Target, a DUF192 domain-containing protein: MRRSWQDGERVLRTPNGPVPLRVAASYRARTRGLLGSDGITGALLLTPASSIHTVRMRFAIDVAYLDRRLRVLAVRTMPPGRVGRPRLRARHVLEAEAGAMAGWGVVRGAVLAVD

Starting antibody Fv: VH: EVQLVESGGGLVQPGGSLRLSCAASGFTLSDYLMNWVRQAPGKGLEWVGEIESNPYTTTTHYAESVKGRFTISRDDSKNSLYLQMNSLKTEDTAVYYCARLMPPPYNGPIENLYESPWGQGTTVTVSS VL: DIVMTQTPLSLSVTPGQPASISCKSSQSLGGKNEVTLLNWVLQKPGQSPQRLIYEVSNRSSGVPDRFSGSGSGTDFTLKISRVEAEDVGVYYCMQSEKTSTFGQGTKLEIK

This is the structural model for those sequences.
Amino acid sequence: MRRSWQDGERVLRTPNGPVPLRVAASYRARTRGLLGSDGITGALLLTPASSIHTVRMRFAIDVAYLDRRLRVLAVRTMPPGRVGRPRLRARHVLEAEAGAMAGWGVVRGAVLAVD
Amino acid sequence: EVQLVESGGGLVQPGGSLRLSCAASGFTLSDYLMNWVRQAPGKGLEWVGEIESNPYTTTTHYAESVKGRFTISRDDSKNSLYLQMNSLKTEDTAVYYCARLMPPPYNGPIENLYESPWGQGTTVTVSS
Amino acid sequence: DIVMTQTPLSLSVTPGQPASISCKSSQSLGGKNEVTLLNWVLQKPGQSPQRLIYEVSNRSSGVPDRFSGSGSGTDFTLKISRVEAEDVGVYYCMQSEKTSTFGQGTKLEIK
């Protein structure tokens, strides 16, 4: 069954426990992302998305590329001012504070869930 | 190299219909939130409506003055945006522009990231 | 709807002198740790509109540094430090936080 994504606050289920999640699904929310912020608590899910850039961001982030079933395809740490390559199978991009995803068990092959 | 070119304007009687087109070049139109904006003779700019890119649903919004009468659509294979105007009123007389008013999502393309193109406009005259 | 109110609506300036245009929104724009989607647009005589300033204070490519934008919340300002003949036209503030809405426009003329 296809999920209809809407902007809002949710909970991300990771292998190592729940994490506060903000969903950015609308064009305006995906345009804002983390611009103007000095950091993030928890995670941000961009959907739909297959790539990301950090142009004009003020801090480094961890980035996870997720497929349709919320399986982690890749995890990267991105400093500000970078452009990530698109991933053909990615349908979502998850963002967090740099270094946080390893602690959550968010690694290639992990399967995540959103409440 | 980024361009928007409007067409389809003309003279129409009150109650009539008209379809405007906007051809985009130099960028993929479906990656962006696209807008129609109009300007009545001697007046300021008035936002008409928008169409949002979303592979799951098409989302449109309209100014109250045109809601129910105007419909925005796009044809991604022709890289073109459309404005269907029905039940036209004399108050709809204006130059109509298509425009890209917002940057792309930061998970979108980075080419021309901060460009905000407007077309040259097409004139619609609603008169008896 | 967010209403954008500009003052003055008309401005006549001696070349080389400064100009200032105020834009007030009916609702607070932006938020904590968010960019503010407030733009300034210029329409020169006989031309299509073109964006001058985005996100309150960033100049678009090719815009001279005598143009500056500032503000937050409900109050925004466009300043031209030294007006030149090429600056004539109508200036609009515009928000894109909820749909898009334009101010009434400020016509700038040279004395």
């Amino acid at each position: 069954m296809r999920r209809s994504w809407q902007d809002g606050e949710r909970v991300l289920r990771t292998p190592n426990g729940p994490v506060p999640l903000r969903v950015a699904a609308s064009y305006r929310a995906r345009t804002r992302g983390l611009l103007g912020s000095d950091g993030i608590t928890g995670a941000l899910l961009l959907t739909p998305a297959s790539s990301i850039h950090t142009v004009r961001m003020r801090f480094a982030i961890d980035v996870a590329y997720l497929d349709r079933r919320l399986r982690v395809l890749a995890v990267r740490t991105m400093p500000p001012g970078r452009v990530g390559r698109p991933r053909l199978r990615a349908r979502h991009v998850l963002e967090a504070e740099a270094g946080a995803m390893a602690g959550w068990g968010v690694v290639r092959g992990a399967v995540l869930a959103v409440d | 190299e980024v361009q928007l070119v409007e067409s389809g304007g003309g003279l129409v009687q009150p109650g009539g219909s008209l379809r405007l087109s906007c051809a985009a070049s130099g960028f993929t139109l479906s990656d962006y939130l696209m807008n129609w904006v109009r300007q009545a003779p001697g007046k300021g700019l008035e936002w008409v409506g928008e169409i949002e890119s979303n592979p799951y649903t098409t989302t449109t919004h309209y100014a109250e003055s045109v809601k129910g009468r105007f419909t925005i659509s796009r044809d991604d294979s022709k890289n073109s945006l459309y404005l269907q105007m029905n039940s036209l009123k004399t108050e709809d007389t204006a130059v109509y522009y298509c425009a890209r008013l917002m940057p792309p999502p930061y998970n979108g393309p980075i080419e021309n990231l901060y460009e905000s193109p407007w077309g040259q406009g097409t004139t619609v005259t609603v008169s008896s | 709807d967010i209403v954008m109110t500009q003052t003055p609506l008309s401005l006549s300036v001696t070349p080389g002198q400064p100009a200032s245009i105020s834009c007030k929104s009916s609702q607070s724009l932006g938020g904590k740790n968010e960019v503010t989607l407030l733009n300034w647009v210029l329409q020169k005589p006989g031309q299509s509109p073109q964006r001058l300033i985005y996100e309150v204070s960033n100049r678009s490519s090719g815009v001279p540094d005598r143009f500056s934008g500032s503000g937050s919340g409900t109050d925004f300002t466009l300043k031209i430090s030294r007006v030149e003949a090429e600056d004539v036209g109508v200036y609009y503030c515009m928000q894109s936080e909820k749909t898009s809405t334009f101010g009434q426009g400020t016509k700038l003329e040279i004395k």

The site centred on a target helix bearing Tyr27, Arg28, Arg30, Thr31 and Arg32, with adjoining loops around Leu35 and from Pro48 to Met57. In the starting model, VH Glu50 paired with Arg28, VL Glu34 and VL Glu97 with Arg32, and VL Glu55 with Arg56. CDR-H3 ran across the helix toward His53 and Glu95.

All structures and binding outcomes here were predicted by computation, and none was measured. Antibody residues are marked VH or VL and numbered sequentially along each chain; unmarked residues belong to the target. Each mutant was made from the template, the best design at that point.

## Mutant 1

VH Glu52Asp was predicted to leave the stability of the complex about the same. The shorter acid in CDR-H2 kept the hydrogen bond to the Tyr27 backbone, still lay against that residue and also met Ser26. Either length seemed to serve, and the starting design remained the template.

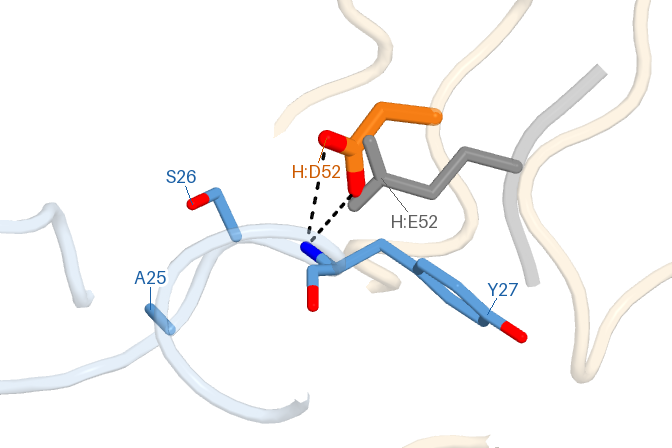
VH Glu52Asp beside target Ala25, Ser26 and Tyr27, with the old side chain gray, the new one orange and the target residues blue. Dashes in these pictures mark polar contacts in a single prediction; the text follows the consensus of the predictions, so the two can differ.

## Mutant 2

VH Tyr32Thr + VH Met102Asn made little difference to predicted stability. VH position 32 only grazed Tyr27 with either side chain. In CDR-H3, asparagine gave up methionine's packing against Tyr27, Arg28 and Thr31. New contacts, including a salt bridge from VH Asp31 to Arg30, may have compensated. Neither replacement was kept.

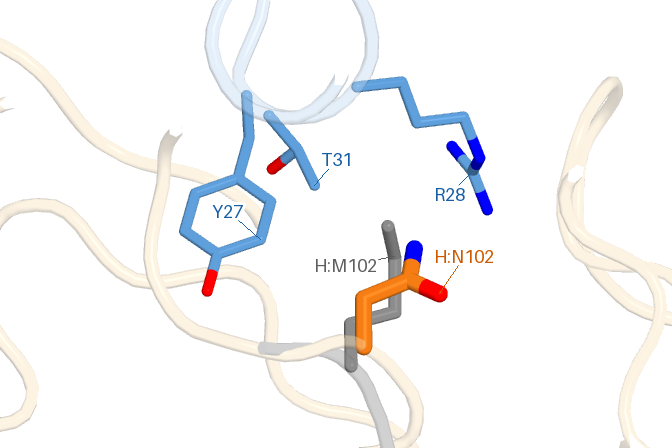
VH Met102Asn with target Tyr27, Arg28 and Thr31.

## Mutant 3

VH Asn107Leu + VL Leu37Pro was predicted to destabilize the complex and was dropped. VH Asn107 had hydrogen-bonded to the Pro48 backbone and rested on Ala49, whereas leucine merely brushed Ser51 and His53. Proline in CDR-L1 lost a faint contact with Arg32, and the backbone bond between VH Tyr106 and Arg30 also disappeared. Leucine may have suited the polar backbone poorly, or proline may have distorted its loop, but the effects were not separated.

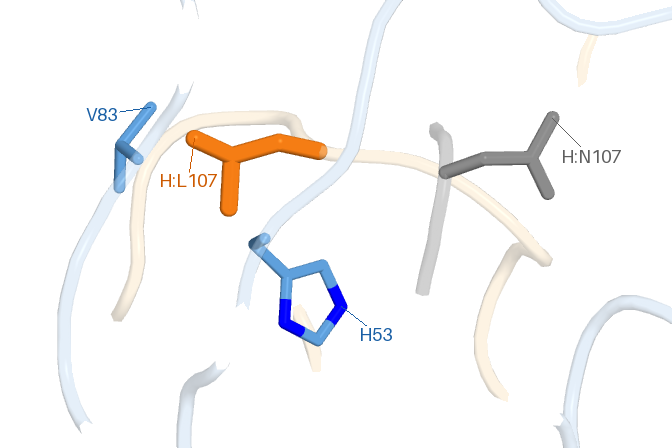
VH Asn107Leu near target His53 and Val83, with the old binder laid onto the new pose.

## Mutant 4

With VL Ser96Phe, the complex was predicted to be about as stable as before. This CDR-L3 position bonded to Arg28 through its backbone in both models, which probably explained its tolerance of a much larger side chain. The template was unchanged.

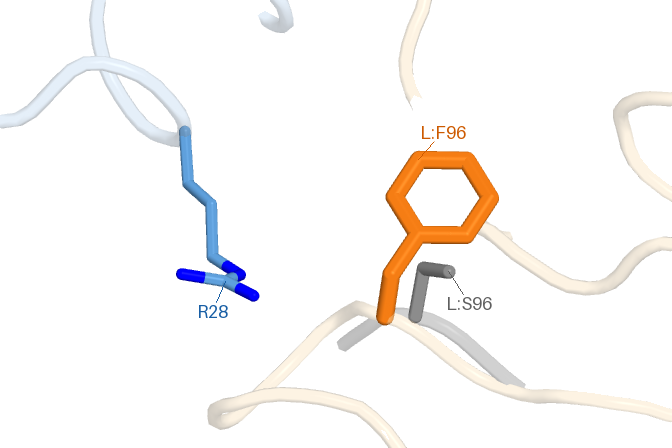
VL Ser96Phe beside target Arg28.

## Mutant 5

VH Glu50Tyr + VH Met102Tyr was predicted to destabilize the complex severely. In the template, VH Glu50 formed a salt bridge with Arg28, and VH Met102 lay against Tyr27, Arg28 and Thr31. The mutant could not be placed reliably on the target, so its contacts were unknown. Losing the charge pair or crowding the helix with rigid rings were both plausible causes. The pair was discarded.

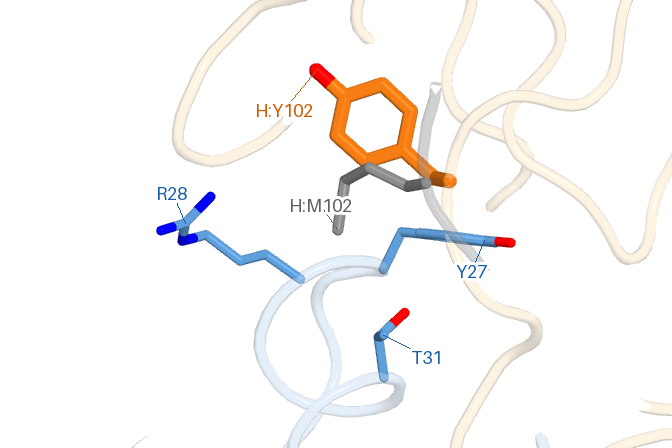
VH Met102Tyr with target Tyr27, Arg28 and Thr31.

## Mutant 6

VH Tyr32Arg + VL Ser100Asp was predicted neither to stabilize nor to destabilize the complex. The CDR-L3 aspartate turned a marginal contact with Arg28 into a salt bridge, while VH position 32 stayed at the fringe of Tyr27. Lost hydrogen bonds from VH Glu52 to Tyr27 and from VH Tyr106 to His53 may have offset the gain. Neither replacement went forward.

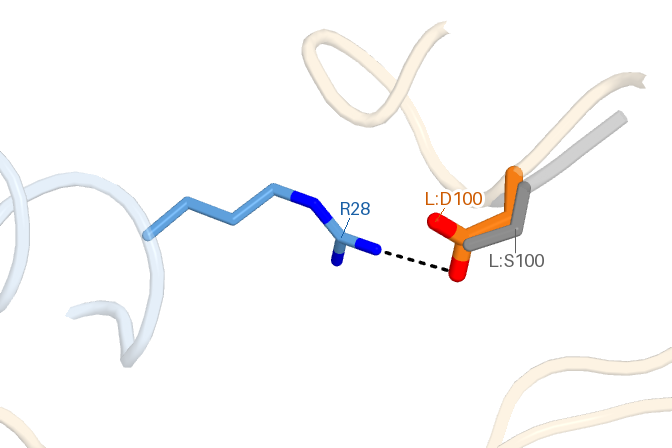
VL Ser100Asp beside target Arg28.

## Mutant 7

Predicted stability held level with VH Gly108Val + VL Ser100Met. Valine lost glycine's slight contact with His53, and methionine, like serine, hardly reached Arg28. Neighbouring CDR-H3 residues traded contacts along the helix without evident benefit, and the template stood.

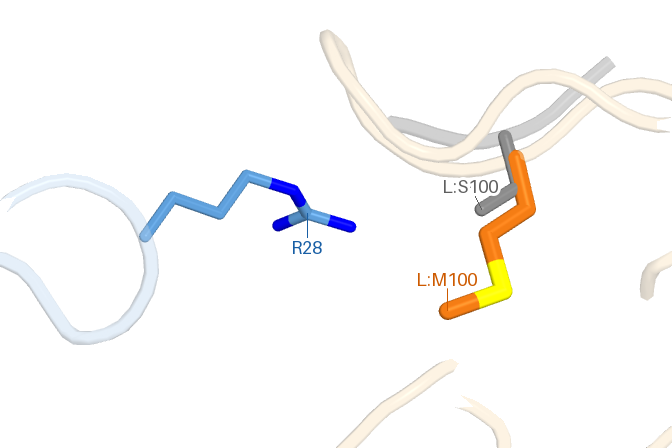
VL Ser100Met beside target Arg28.

## Mutant 8

For VH Leu33Phe + VL Asn33Asp, the prediction was a large destabilization. VH Leu33 had packed against Tyr27 and VL Asn33 against Ser37, each also hydrogen-bonding through its backbone. No dependable model of the mutant complex emerged. The ring may have crowded Tyr27, or the new charge may have been unwelcome near Ser37, but neither could be blamed alone. Both were dropped.

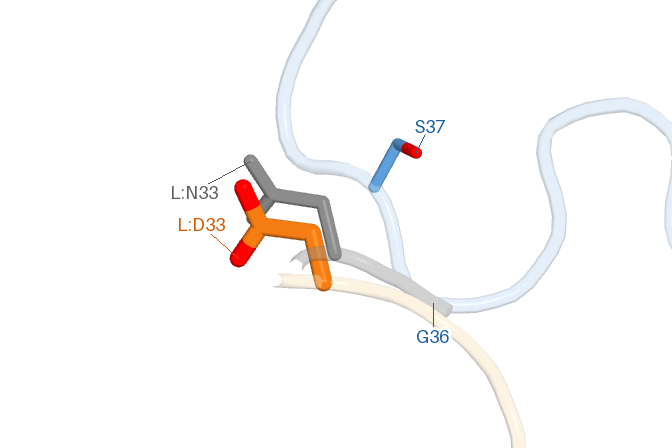
VL Asn33Asp near target Gly36 and Ser37, with the mutant laid onto the template's pose.

## Mutant 9

VL Glu34Gln had no appreciable effect on predicted stability. The neutral amide gave up the salt bridge to Arg32 and only skimmed Arg32, Leu35 and Gly36. That bridge appeared dispensable, perhaps because VL Glu97 also paired with Arg32. The template kept its glutamate.

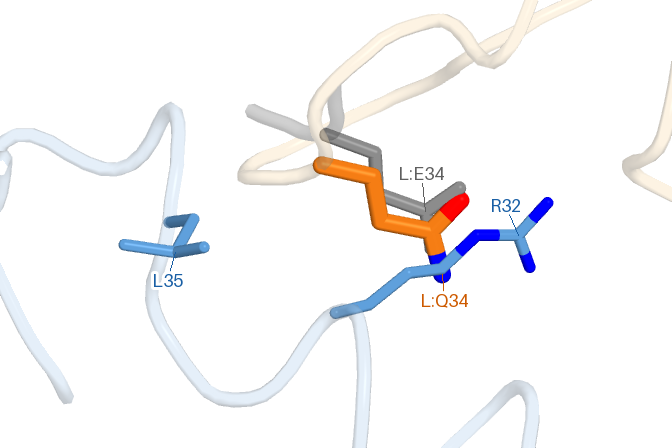
VL Glu34Gln with target Arg32 and Leu35.

## Mutant 10

VH Asn107Ser + VL Leu37Phe was predicted to stabilize the complex and became the template. Serine stayed against Ala49 and exchanged the bond to Pro48 for one from its own backbone to Ser51. Where VL Leu37 had scarcely reached Arg32, phenylalanine packed against both Thr31 and Arg32. A small polar residue plausibly fitted the target loop, and a flat ring could cover more of the helix, although their shares of the gain were unresolved.

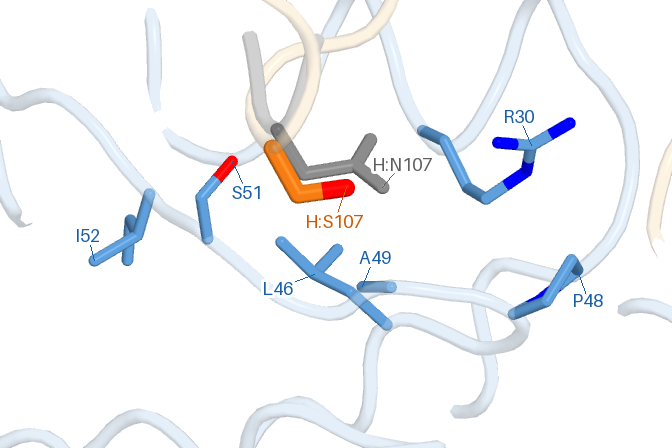
VH Asn107Ser among target residues including Pro48, Ala49 and Ser51.

## Mutant 11

The charge reversal VL Glu34Lys left the modelled complex about as stable as the new template and was not kept. Lysine still lay along Arg32 but could form no salt bridge with it. As with glutamine, the result suggested that this position did not need an acid.

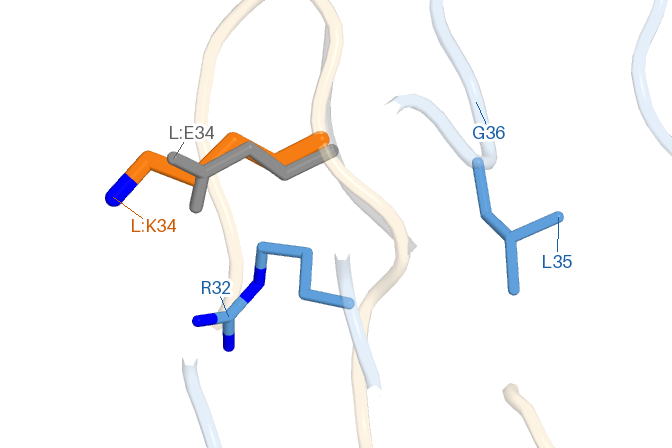
VL Glu34Lys with target Arg32, Leu35 and Gly36.

## Mutant 12

A more stable complex was predicted for VH Glu52Asp + VH Tyr106Arg, and both replacements entered the template. Like tyrosine, VH Arg106 packed against Ile52, His53 and Met57 and made backbone bonds with Arg30 and His53. It gave up packing with Thr31, Gly33 and Leu46, but reached Leu35 and formed a salt bridge with Glu95. VH Asp52 preserved the template's salt bridge to Arg30 while losing its packing against Tyr27.

Arginine seemed suited to this spot, offering a long nonpolar stem and a charge opposite to Glu95. Since VH Glu52Asp alone had been neutral, arginine was the likelier contributor, though that test used an earlier template.

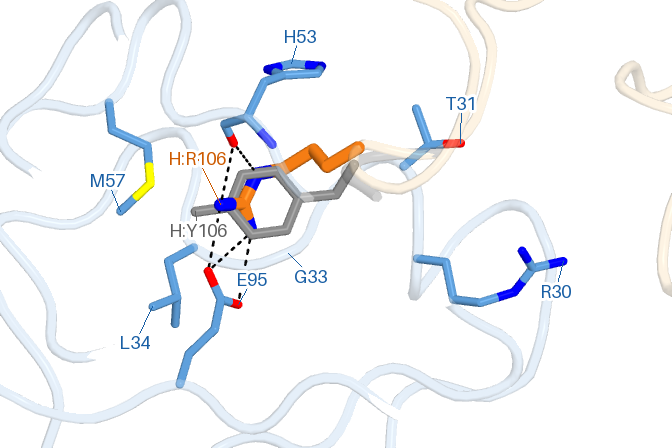
VH Tyr106Arg among target residues including Arg30, His53, Met57 and Glu95.

## Mutant 13

VL Phe37Tyr was predicted to leave stability essentially unchanged. The ring stayed against Arg32 but no longer packed with Thr31. The added hydroxyl brought no apparent advantage, so phenylalanine was retained.

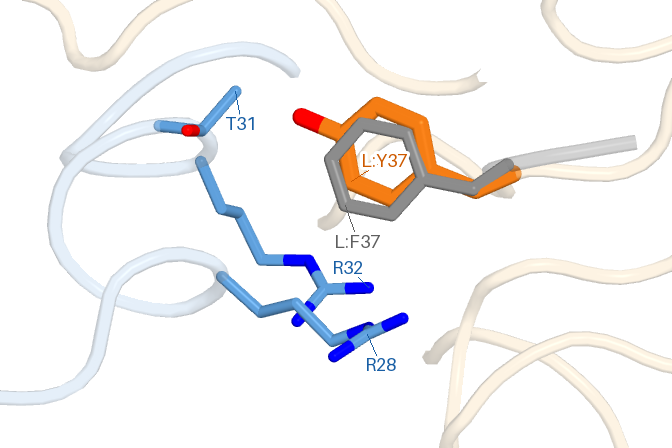
VL Phe37Tyr with target Arg28, Thr31 and Arg32.

## Mutant 14

VH Gly108Gln was predicted to stabilize the complex and was adopted. Glycine had made no consistent target contact and glutamine only brushed His53, so direct contacts did not explain the gain. Elsewhere, VH Tyr32 settled against Tyr27, VH Leu33 against Arg28 and VH Asp52 against Ser26, while the VH Asp52 bridge to Arg30 was lost. Glutamine may have altered the shape of CDR-H3, but removing glycine was not necessarily enough: valine had brought no gain in an earlier double mutant.

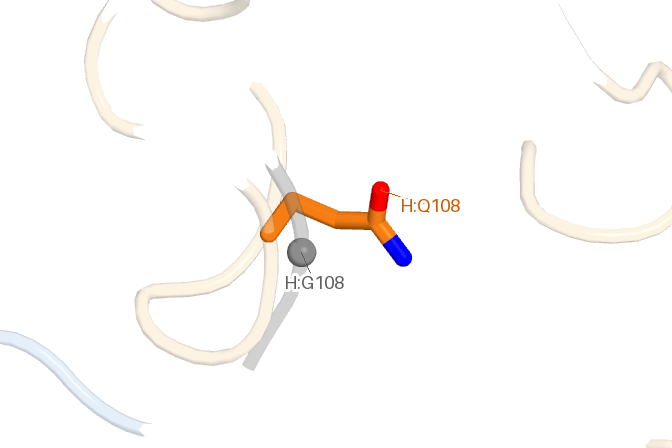
VH Gly108Gln, with no target residue close enough to be drawn.

## The resulting design and the target's preferences

Mutant 14 was the best design, with a complex predicted to be far more stable than the starting one and a confidently modelled interface. It carried VH Glu52Asp + VH Tyr106Arg + VH Asn107Ser + VH Gly108Gln + VL Leu37Phe.

Final sequences: VH: EVQLVESGGGLVQPGGSLRLSCAASGFTLSDYLMNWVRQAPGKGLEWVGEIDSNPYTTTTHYAESVKGRFTISRDDSKNSLYLQMNSLKTEDTAVYYCARLMPPPRSQPIENLYESPWGQGTTVTVSS VL: DIVMTQTPLSLSVTPGQPASISCKSSQSLGGKNEVTFLNWVLQKPGQSPQRLIYEVSNRSSGVPDRFSGSGSGTDFTLKISRVEAEDVGVYYCMQSEKTSTFGQGTKLEIK

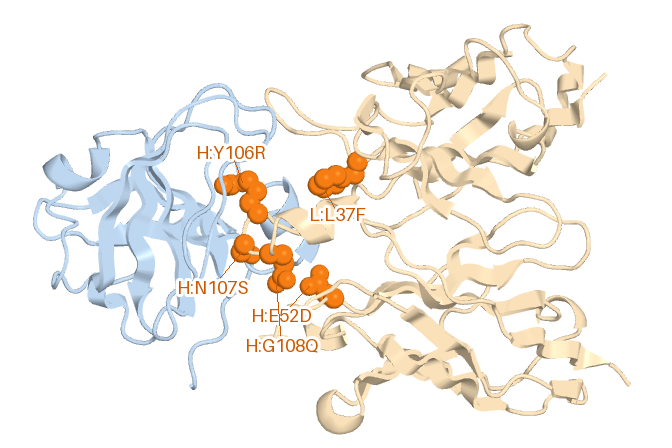
The whole final complex, with the target pale blue, the binder pale orange and the side chains that differ from the start as orange spheres.

The predictions favored a binder that covered the target helix and met its basic surface with acids. VH Leu33, VH Met102 and VH Pro105 supplied nonpolar packing around Tyr27, while VH Glu50, VL Glu97 and VL Glu55 paired with Arg28, Arg32 and Arg56, respectively. The gains came with arginine at VH 106 facing Glu95, small polar serine at VH 107 together with an aromatic ring at VL 37, and glutamine at VH 108.

Not every salt bridge counted: VL 34 accepted acidic, neutral and basic side chains, and the mutant adding an acid at VL 100 gained nothing overall. Either acid served at VH 52. The predictions disfavored tyrosines at VH 50 and VH 102 together, phenylalanine at VH 33 with aspartate at VL 33, and leucine at VH 107 with proline at VL 37, each tested only as a pair.